# Fitting a nanobody to a nonstructural protein

The starting nanobody covered a surface near the C-terminus of its target, a nonstructural protein. There a strand ran into a short helix and then a loop, offering exposed backbone for hydrogen bonds and a mixture of hydrophobic and acidic side chains.

Target sequence: MIFKIFAIYDQKAGAYLPPFFLPTDGMATRTFSDCVNKEDHQFHAHPADYTLFGLGEFDDETAAIIPFEVVKSYGTGVEFIDQPPPEI

Starting nanobody: QVQLQESGGGLVQAGGSLRLSCKASGIILSDHNTTWYRQAPGKERELVALINIRGYRYTVDSVKGRFTISRDNVQNTVYLEMNNLKPEDTAVYYCNARLRETGEEYWGQGTQVTVSS

The two are predicted to dock like this:
Amino acid sequence: MIFKIFAIYDQKAGAYLPPFFLPTDGMATRTFSDCVNKEDHQFHAHPADYTLFGLGEFDDETAAIIPFEVVKSYGTGVEFIDQPPPEI
Amino acid sequence: QVQLQESGGGLVQAGGSLRLSCKASGIILSDHNTTWYRQAPGKERELVALINIRGYRYTVDSVKGRFTISRDNVQNTVYLEMNNLKPEDTAVYYCNARLRETGEEYWGQGTQVTVSS
Repeated sequence: MIFKIFAIYDQKAGAYLPPFFLPTDGMATRTFSDCVNKEDHQFHAHPADYTLFGLGEFDDETAAIIPFEVVKSYGTGVEFIDQPPPEI
Repeated sequence: QVQLQESGGGLVQAGGSLRLSCKASGIILSDHNTTWYRQAPGKERELVALINIRGYRYTVDSVKGRFTISRDNVQNTVYLEMNNLKPEDTAVYYCNARLRETGEEYWGQGTQVTVSS
């Protein structure tokens, strides 16, 4: 099975959080969206500081890791906020 | 074929106003996160404002209170209303549309905004 490799870039820290593996882009964007919209999560508190990236692929049969030539941006946390901002 | 067409740029005096438009064809902007970026000569491209698929609006601190992003779903167009313009707002303004689930994105060719003192 080919997994996709993702990481979240913390702009304030100037570094990526530890990478994670999921089968599809949709699973990664849904997971990131859930974190952004969860009131007690750090991504909710500072959504503009975090960006979801795709880094490459992982083959669980061969243990091959194949990085993308250029990392793929899925957007910052503000792109995933589900609730409108409060009035005023 | 997907196209984003920016318009509404031009030369304006400091304190003036402009309204930028990003009209899309080949995609439905309400299904995309739409972002205005700008790039001044010799500087990196920077995010200015965005409106996401849920209608959440975000603007950077340097333009907060002066710029407003909006979307007209009937016209398939996103606007950037720019008020109280300053010379430091001078840049090429670009429209970007990104599909939330796949990260697929489209760029317009840009519209020049020049603010004279």

Numbering is sequential along each chain and follows no antibody scheme. All structures and outcomes were computed, not measured, so real binding may differ. Each design was built on the best one so far, called the template.

## L50H/R54N/E101Y

With L50H/R54N/E101Y in place, the target was predicted to be engaged less well than by the starting template. In CDR2, L50 had rested on target V78 and R54 had formed a salt bridge with target D82, while E101 in CDR3 only grazed the surface. Asparagine could not keep that charge pair, but the design had no reliable placement, leaving the cause open.

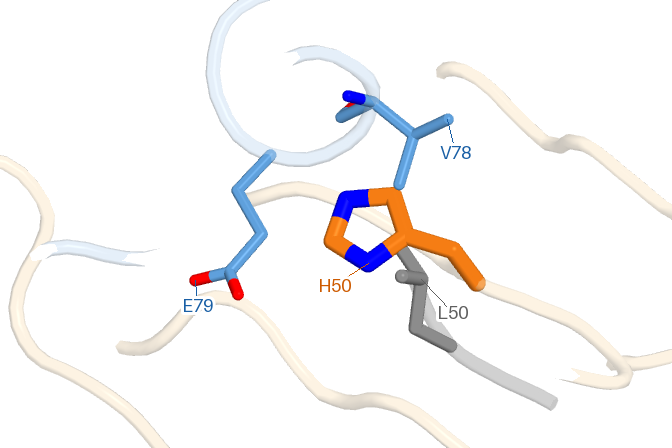
L50H beside target V78 and E79, with the old side chain gray, the new one orange and target residues blue. Each close-up shows one of several predicted models, with close polar atoms joined by dashes; the discussion ignores those that don't recur across predictions.

## Y56L/R98K/L99D

Y56L/R98K/L99D left predicted affinity far below the template's. Binder R98 had hydrogen-bonded to the backbone of target S73, lain across Y74 and G75, and paired with E79. Binder Y56 had touched target V78, I81 and P85, whereas binder L99 had no lasting partner. No dependable complex emerged, though lysine plausibly could not reproduce the contacts of arginine's broad, flat guanidinium group.

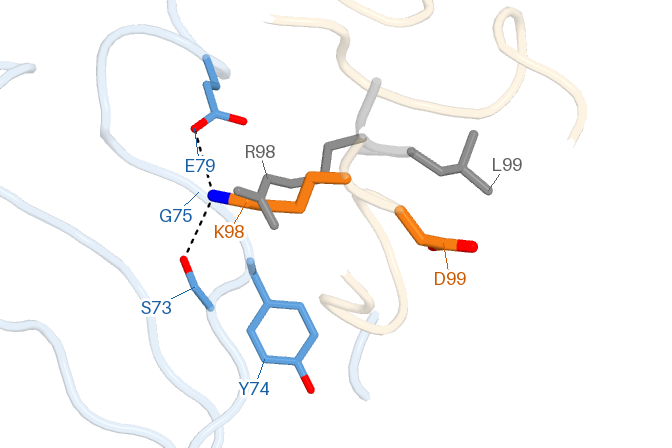
R98K and L99D with target S73, Y74, G75 and E79.

## Y56F/Y58T/R100H

The binding prediction for Y56F/Y58T/R100H was a loss against the template. Binder Y58 had covered target A48 and V78, and binder R100 had bonded to target S33, the F80 backbone and the D82 carboxylate. The shorter replacements may have fallen short of those partners, but the arrangement was uncertain, and binder Y56 had also lost its hydroxyl.

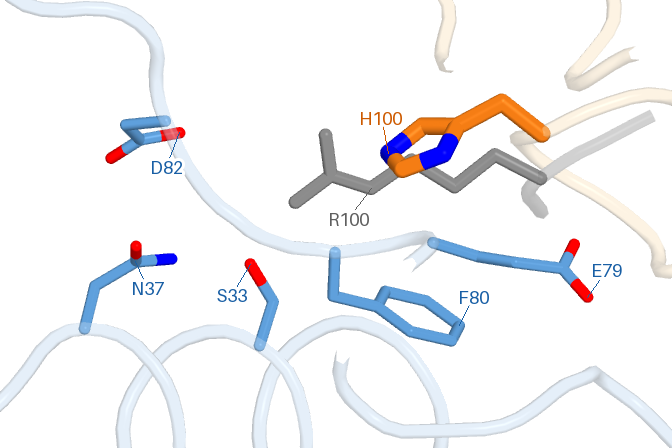
R100H with target S33, N37, E79, F80 and D82.

## L50H/G103V

The L50H/G103V design was expected to bind more strongly than the template, and it took over that role. Binder H50 kept the contact with target V78 and added E79. Binder V103 settled against target K72 and Y74, which glycine had only brushed, probably by offering a nonpolar surface to the lysine stem and tyrosine ring.

The nanobody also shifted. Its framework residue E44 gained hydrogen bonds to target Y9 and Q11, while its N33 and N52 let go of target E79. Neither replacement could be credited alone.

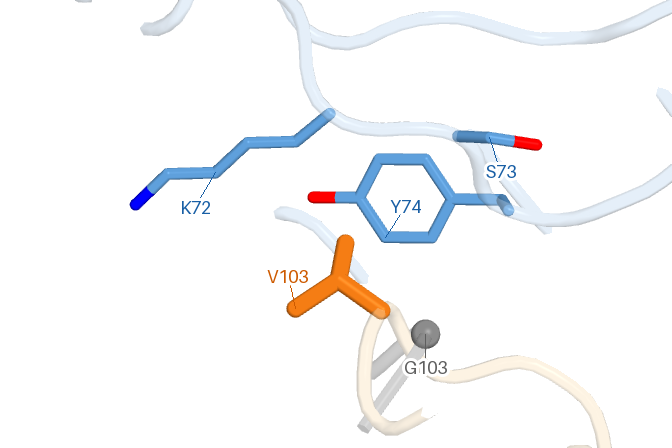
G103V with target K72, S73 and Y74.

## Y56L/E101F/T102Y

Carrying Y56L/E101F/T102Y, the nanobody was modelled as engaging the target far less well than the new template. After the shift, binder Y56 had lain against target Q83 and binder E101 against target F80, with binder T102 just reaching the strand. Two adjacent rings may have been hard to accommodate, but there was no trustworthy complex in which to check.

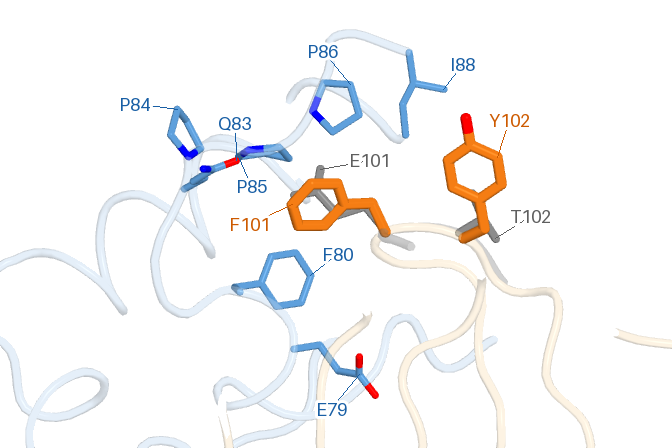
E101F and T102Y with target residues including E79, F80 and Q83.

## Y58F/E101D/T102N

For Y58F/E101D/T102N, computed affinity fell sharply from the template's. Binder Y58 had sat on target P47, V78 and I81, and binder E101 on target F80. The replacements were chemically mild, removing a hydroxyl, shortening an acid and exchanging one small polar group for another. The design nevertheless found no clear seat, and the old contacts did not explain why.

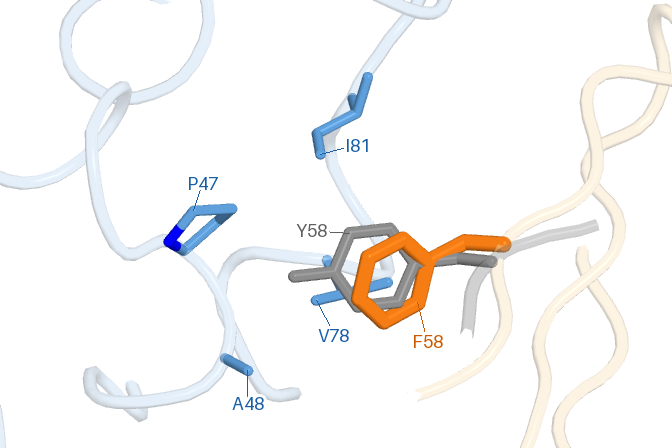
Y58F with target P47, A48, V78 and I81.

## N52I/Y56D/E101P

The computed call for N52I/Y56D/E101P was a large loss of binding relative to the template. Binder N52 had only skimmed target Q83, on which binder Y56 rested. Proline at binder position 101, next to target F80, would restrict the backbone and might have distorted CDR3, although the new complex was too uncertain to show it.

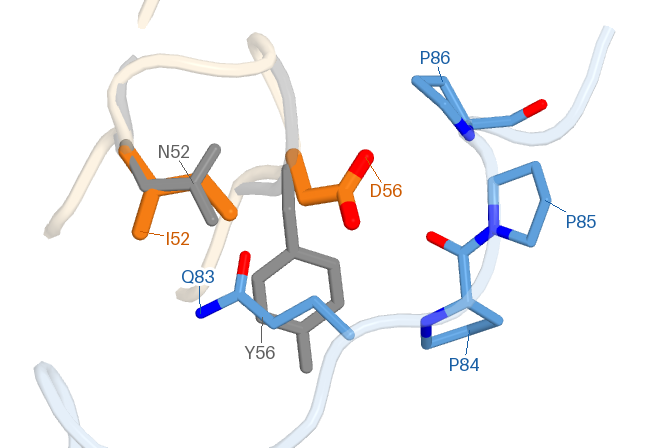
Y56D and N52I laid onto the template's pose, with target Q83, P84, P85 and P86.

## R54F/V103M

The R54F/V103M design was predicted to bind far more weakly than the template. Binder R54 had scarcely reached target P86, whereas binder V103 fitted against target K72 and Y74. A long, flexible methionine may have suited that spot poorly, or the phenylalanine may have been left exposed. Without a credible placement, the two could not be told apart.

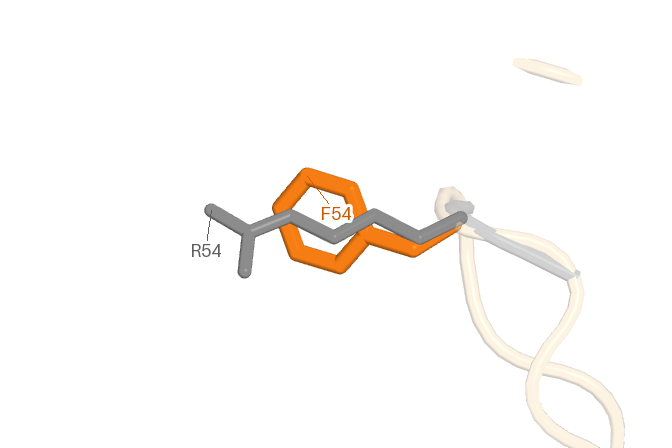
R54F laid onto the template's pose, with no target residue near enough to draw.

## R54N/R57I/E101Y

With R54N/R57I/E101Y in place, predicted engagement was better than the template's, and all three were carried forward. Binder Y101 lay on target F80 as glutamate had, perhaps a better match for an aromatic partner beside the acidic E79. Binder R100 gained hydrogen bonds to the backbone of target E79 and I81. Binder N54 only grazed target Q83, and binder I57 made no lasting contact.

R54N and E101Y had earlier lost in combination with L50H, so their value appeared to depend on the surrounding sequence.

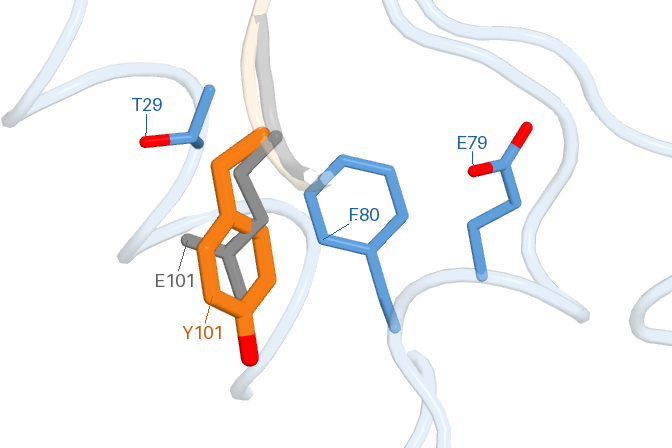
E101Y with target T29, E79 and F80.

## Y56F/Y58G/R100N

Y56F/Y58G/R100N greatly diminished modelled affinity versus the template. Glycine at binder position 58 gave up the ring's contacts with target P47, A48, V78 and I81. Binder N100 bonded to target Q83 in place of arginine's backbone partners, and binder F56 stayed on target I81 while trading Q83 for D82. Binder E44 also lost its hydrogen bonds. Uncovering the hydrophobic patch probably contributed, along with these polar losses.

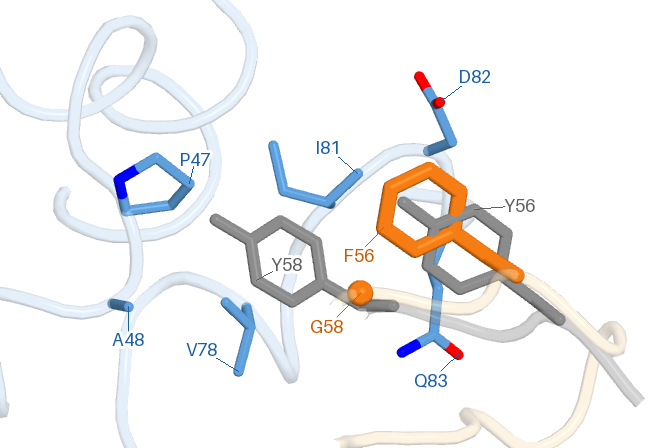
Y56F and Y58G with target P47, A48, V78, I81, D82 and Q83.

## H50L/V103G

The prediction for H50L/V103G, which restored two starting residues, was a large loss of binding against the template. Binder L50 still touched target V78 and E79, but binder G103 hardly met the strand. The nanobody shifted, regaining backbone bonds to the target helix while its E44 and R45 lost their hydrogen bonds around target Y9 and Q11. Tested now in both directions, the H50 and V103 pair seemed to favor the orientation that brought the framework into play.

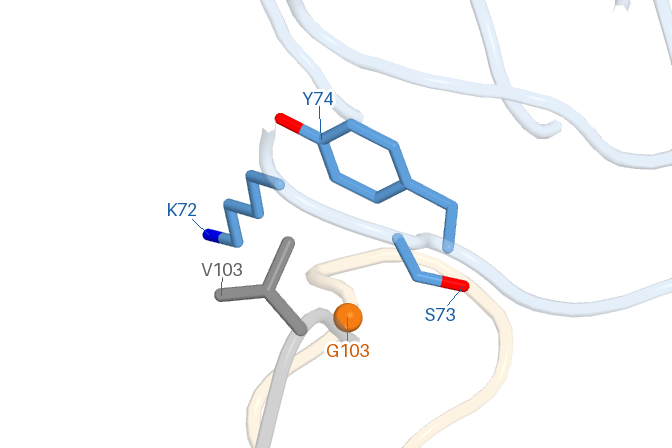
V103G with target K72, S73 and Y74.

## Y56T/R98L/Y101L

The Y56T/R98L/Y101L design was expected to bind much more weakly than the template. Leucine could supply neither binder R98's hydrogen bonds to target S73 nor its salt bridge with target E79. The other replacements removed rings that had rested on target I81, Q83 and F80. Any of these might have mattered, and no binding mode was well defined.

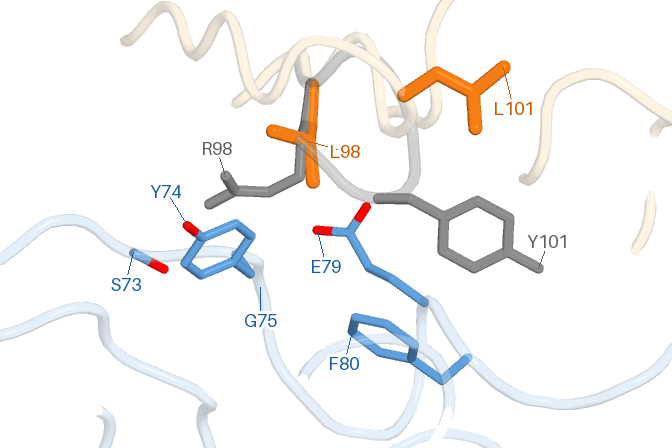
R98L and Y101L laid onto the template's pose, with target S73, Y74, G75, E79 and F80.

## I28T/H32Y/Y56D

With I28T/H32Y/Y56D, the target was predicted to be engaged better, and this design became the template. Neither CDR1 position, 28 or 32, touched the target consistently before or after. Binder D56 kept tyrosine's contact with target Q83 but gave up I81. The contacts did not explain the gain, although they showed that a ring at 56 was dispensable in this setting.

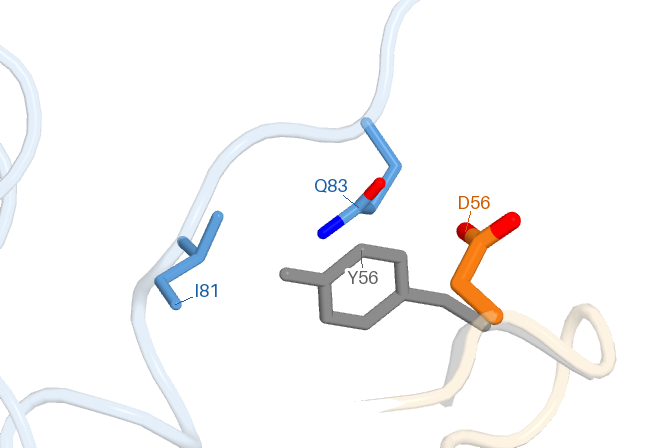
Y56D with target I81 and Q83.

## Y101Q/T102E

After Y101Q/T102E, predicted affinity dropped far below the template's. Binder Y101 had leaned on target F80, and binder T102 had lightly touched target S73 and Y74. The design could not be placed reliably. Losing the ring while adding negative charge near an already acidic surface was one plausible cause.

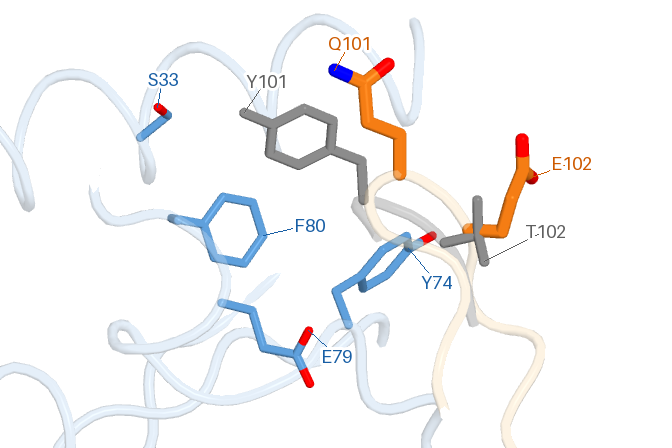
Y101Q and T102E laid onto the template's pose, with target S33, Y74, E79 and F80.

## H50L/R98K/R100Q

The modelled result for H50L/R98K/R100Q was a heavy loss of binding versus the template. Binder H50, R98 and R100 had all converged on target E79, through close contact, a salt bridge and a backbone hydrogen bond respectively. Replacing them together probably dismantled that network, though no convincing complex remained to inspect.

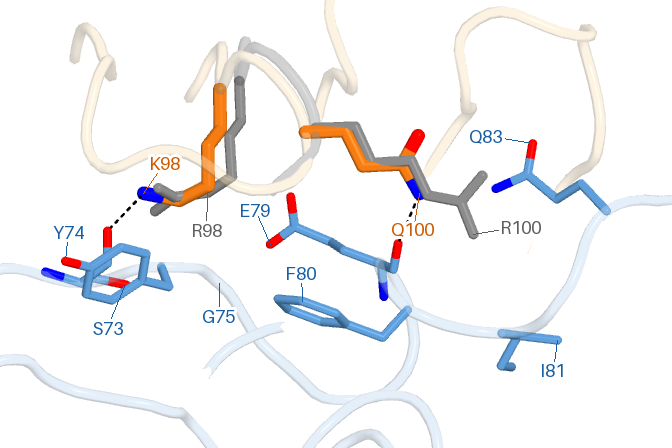
R98K and R100Q with target residues including S73, Y74, E79 and I81.

## H50L/R98K/Y101R

The H50L/R98K/Y101R design was computed to bind far more weakly than the template. Binder R100 was retained this time, but the ring against target F80 was gone, and the placement was again unresolved. Lysine's charge may not have been enough at binder position 98, although that replacement was never tried alone.

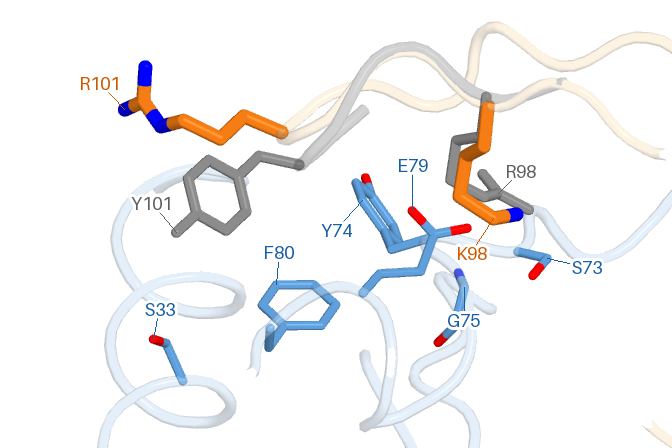
R98K and Y101R laid onto the template's pose, with target residues including S73, Y74, E79 and F80.

## D56Y/L99I/V103G

With D56Y/L99I/V103G in place, modelled engagement was far poorer than the template's. Binder Y56 spread over target I81, Q83 and P84, and binder I99, like leucine, had no steady partner. Binder G103 merely skimmed target K72 and Y74, and binder R98 lost its salt bridge with target E79. The wider contact on the loop apparently could not make up for a looser CDR3.

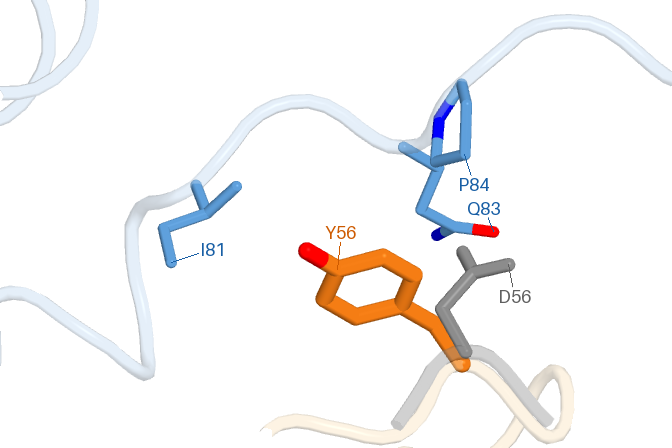
D56Y with target I81, Q83 and P84.

## D56Y/Y101E/V103G

D56Y/Y101E/V103G cut predicted affinity steeply from the template's. Binder Y56 reached target I81, P84 and P85, but binder E101 left target F80 and bonded through its own backbone to target T29. Binder G103 again made little contact. The nanobody shifted and its E44 parted from target Y9, further suggesting that V103 helped to steady the preferred orientation.

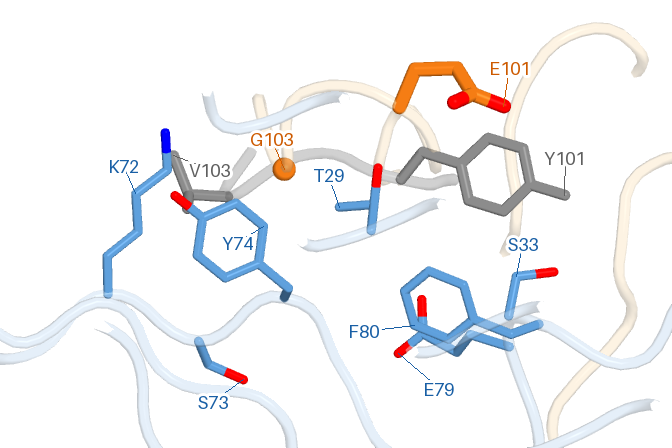
Y101E and V103G with target residues including T29, K72, Y74 and F80.

## Y58L/R100H/V103I

The binding prediction for Y58L/R100H/V103I was a large loss against the template. Leucine lacked the flat face that binder Y58 had presented to target P47, V78 and I81, and histidine lacked the reach of binder R100. Isoleucine added bulk beside target K72 and Y74. Each was a possible cause, as the complex was poorly defined.

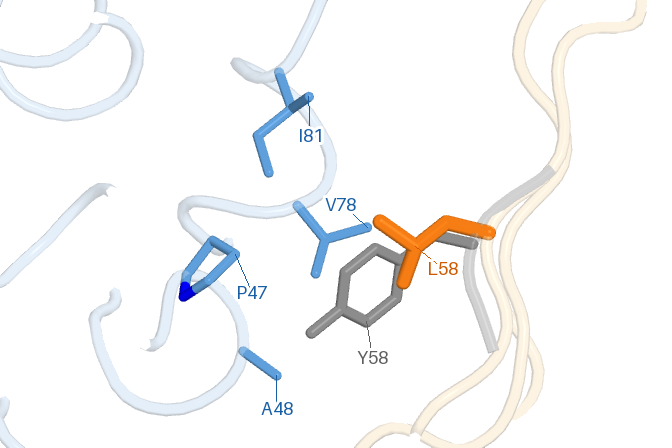
Y58L with target P47, A48, V78 and I81.

## I28T/H32Y/L50H/R54N/Y56D/R57I/E101Y/G103V

The best design overall combined L50H/G103V, R54N/R57I/E101Y and I28T/H32Y/Y56D. It was predicted to bind far better than the starting nanobody, and its interface was modelled with confidence.

Final nanobody: QVQLQESGGGLVQAGGSLRLSCKASGITLSDYNTTWYRQAPGKERELVAHININGDIYTVDSVKGRFTISRDNVQNTVYLEMNNLKPEDTAVYYCNARLRYTVEEYWGQGTQVTVSS

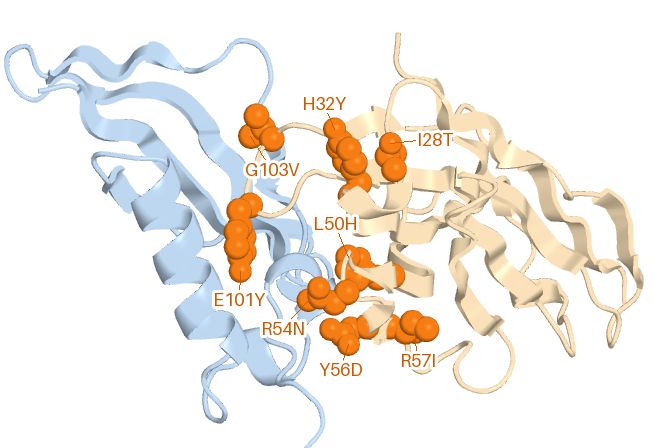
The whole final complex, with the target pale blue, the binder pale orange and side chains that differ from the start as orange spheres.

## What the target wanted from a binder

The predictions favored a CDR3 that spanned the target's strand and helix. Binder R98 linked target S73 to E79, and binder R100 bonded to the backbone of target E79 and I81. Beside these arginines, the preferred residues were a tyrosine at 101 against target F80 and a compact valine at 103 against target K72 and Y74.

In CDR2, they favored histidine at 50 over target V78 and E79, and tyrosine at 58 over the hydrophobic patch of target P47, V78 and I81. In the preferred orientation, binder N33 bonded to target E79, and the framework joined in, with binder L47 on target V78, binder E44 on target Y9 and Q11, and the backbone of binder R45 on target Q11. Binder positions 54 and 56 could make do with small polar or acidic residues.

The changes to avoid were replacing either CDR3 arginine, replacing Y58, or exchanging V103 for glycine or something larger. Every design that did so was predicted to bind less well, although each carried other replacements too.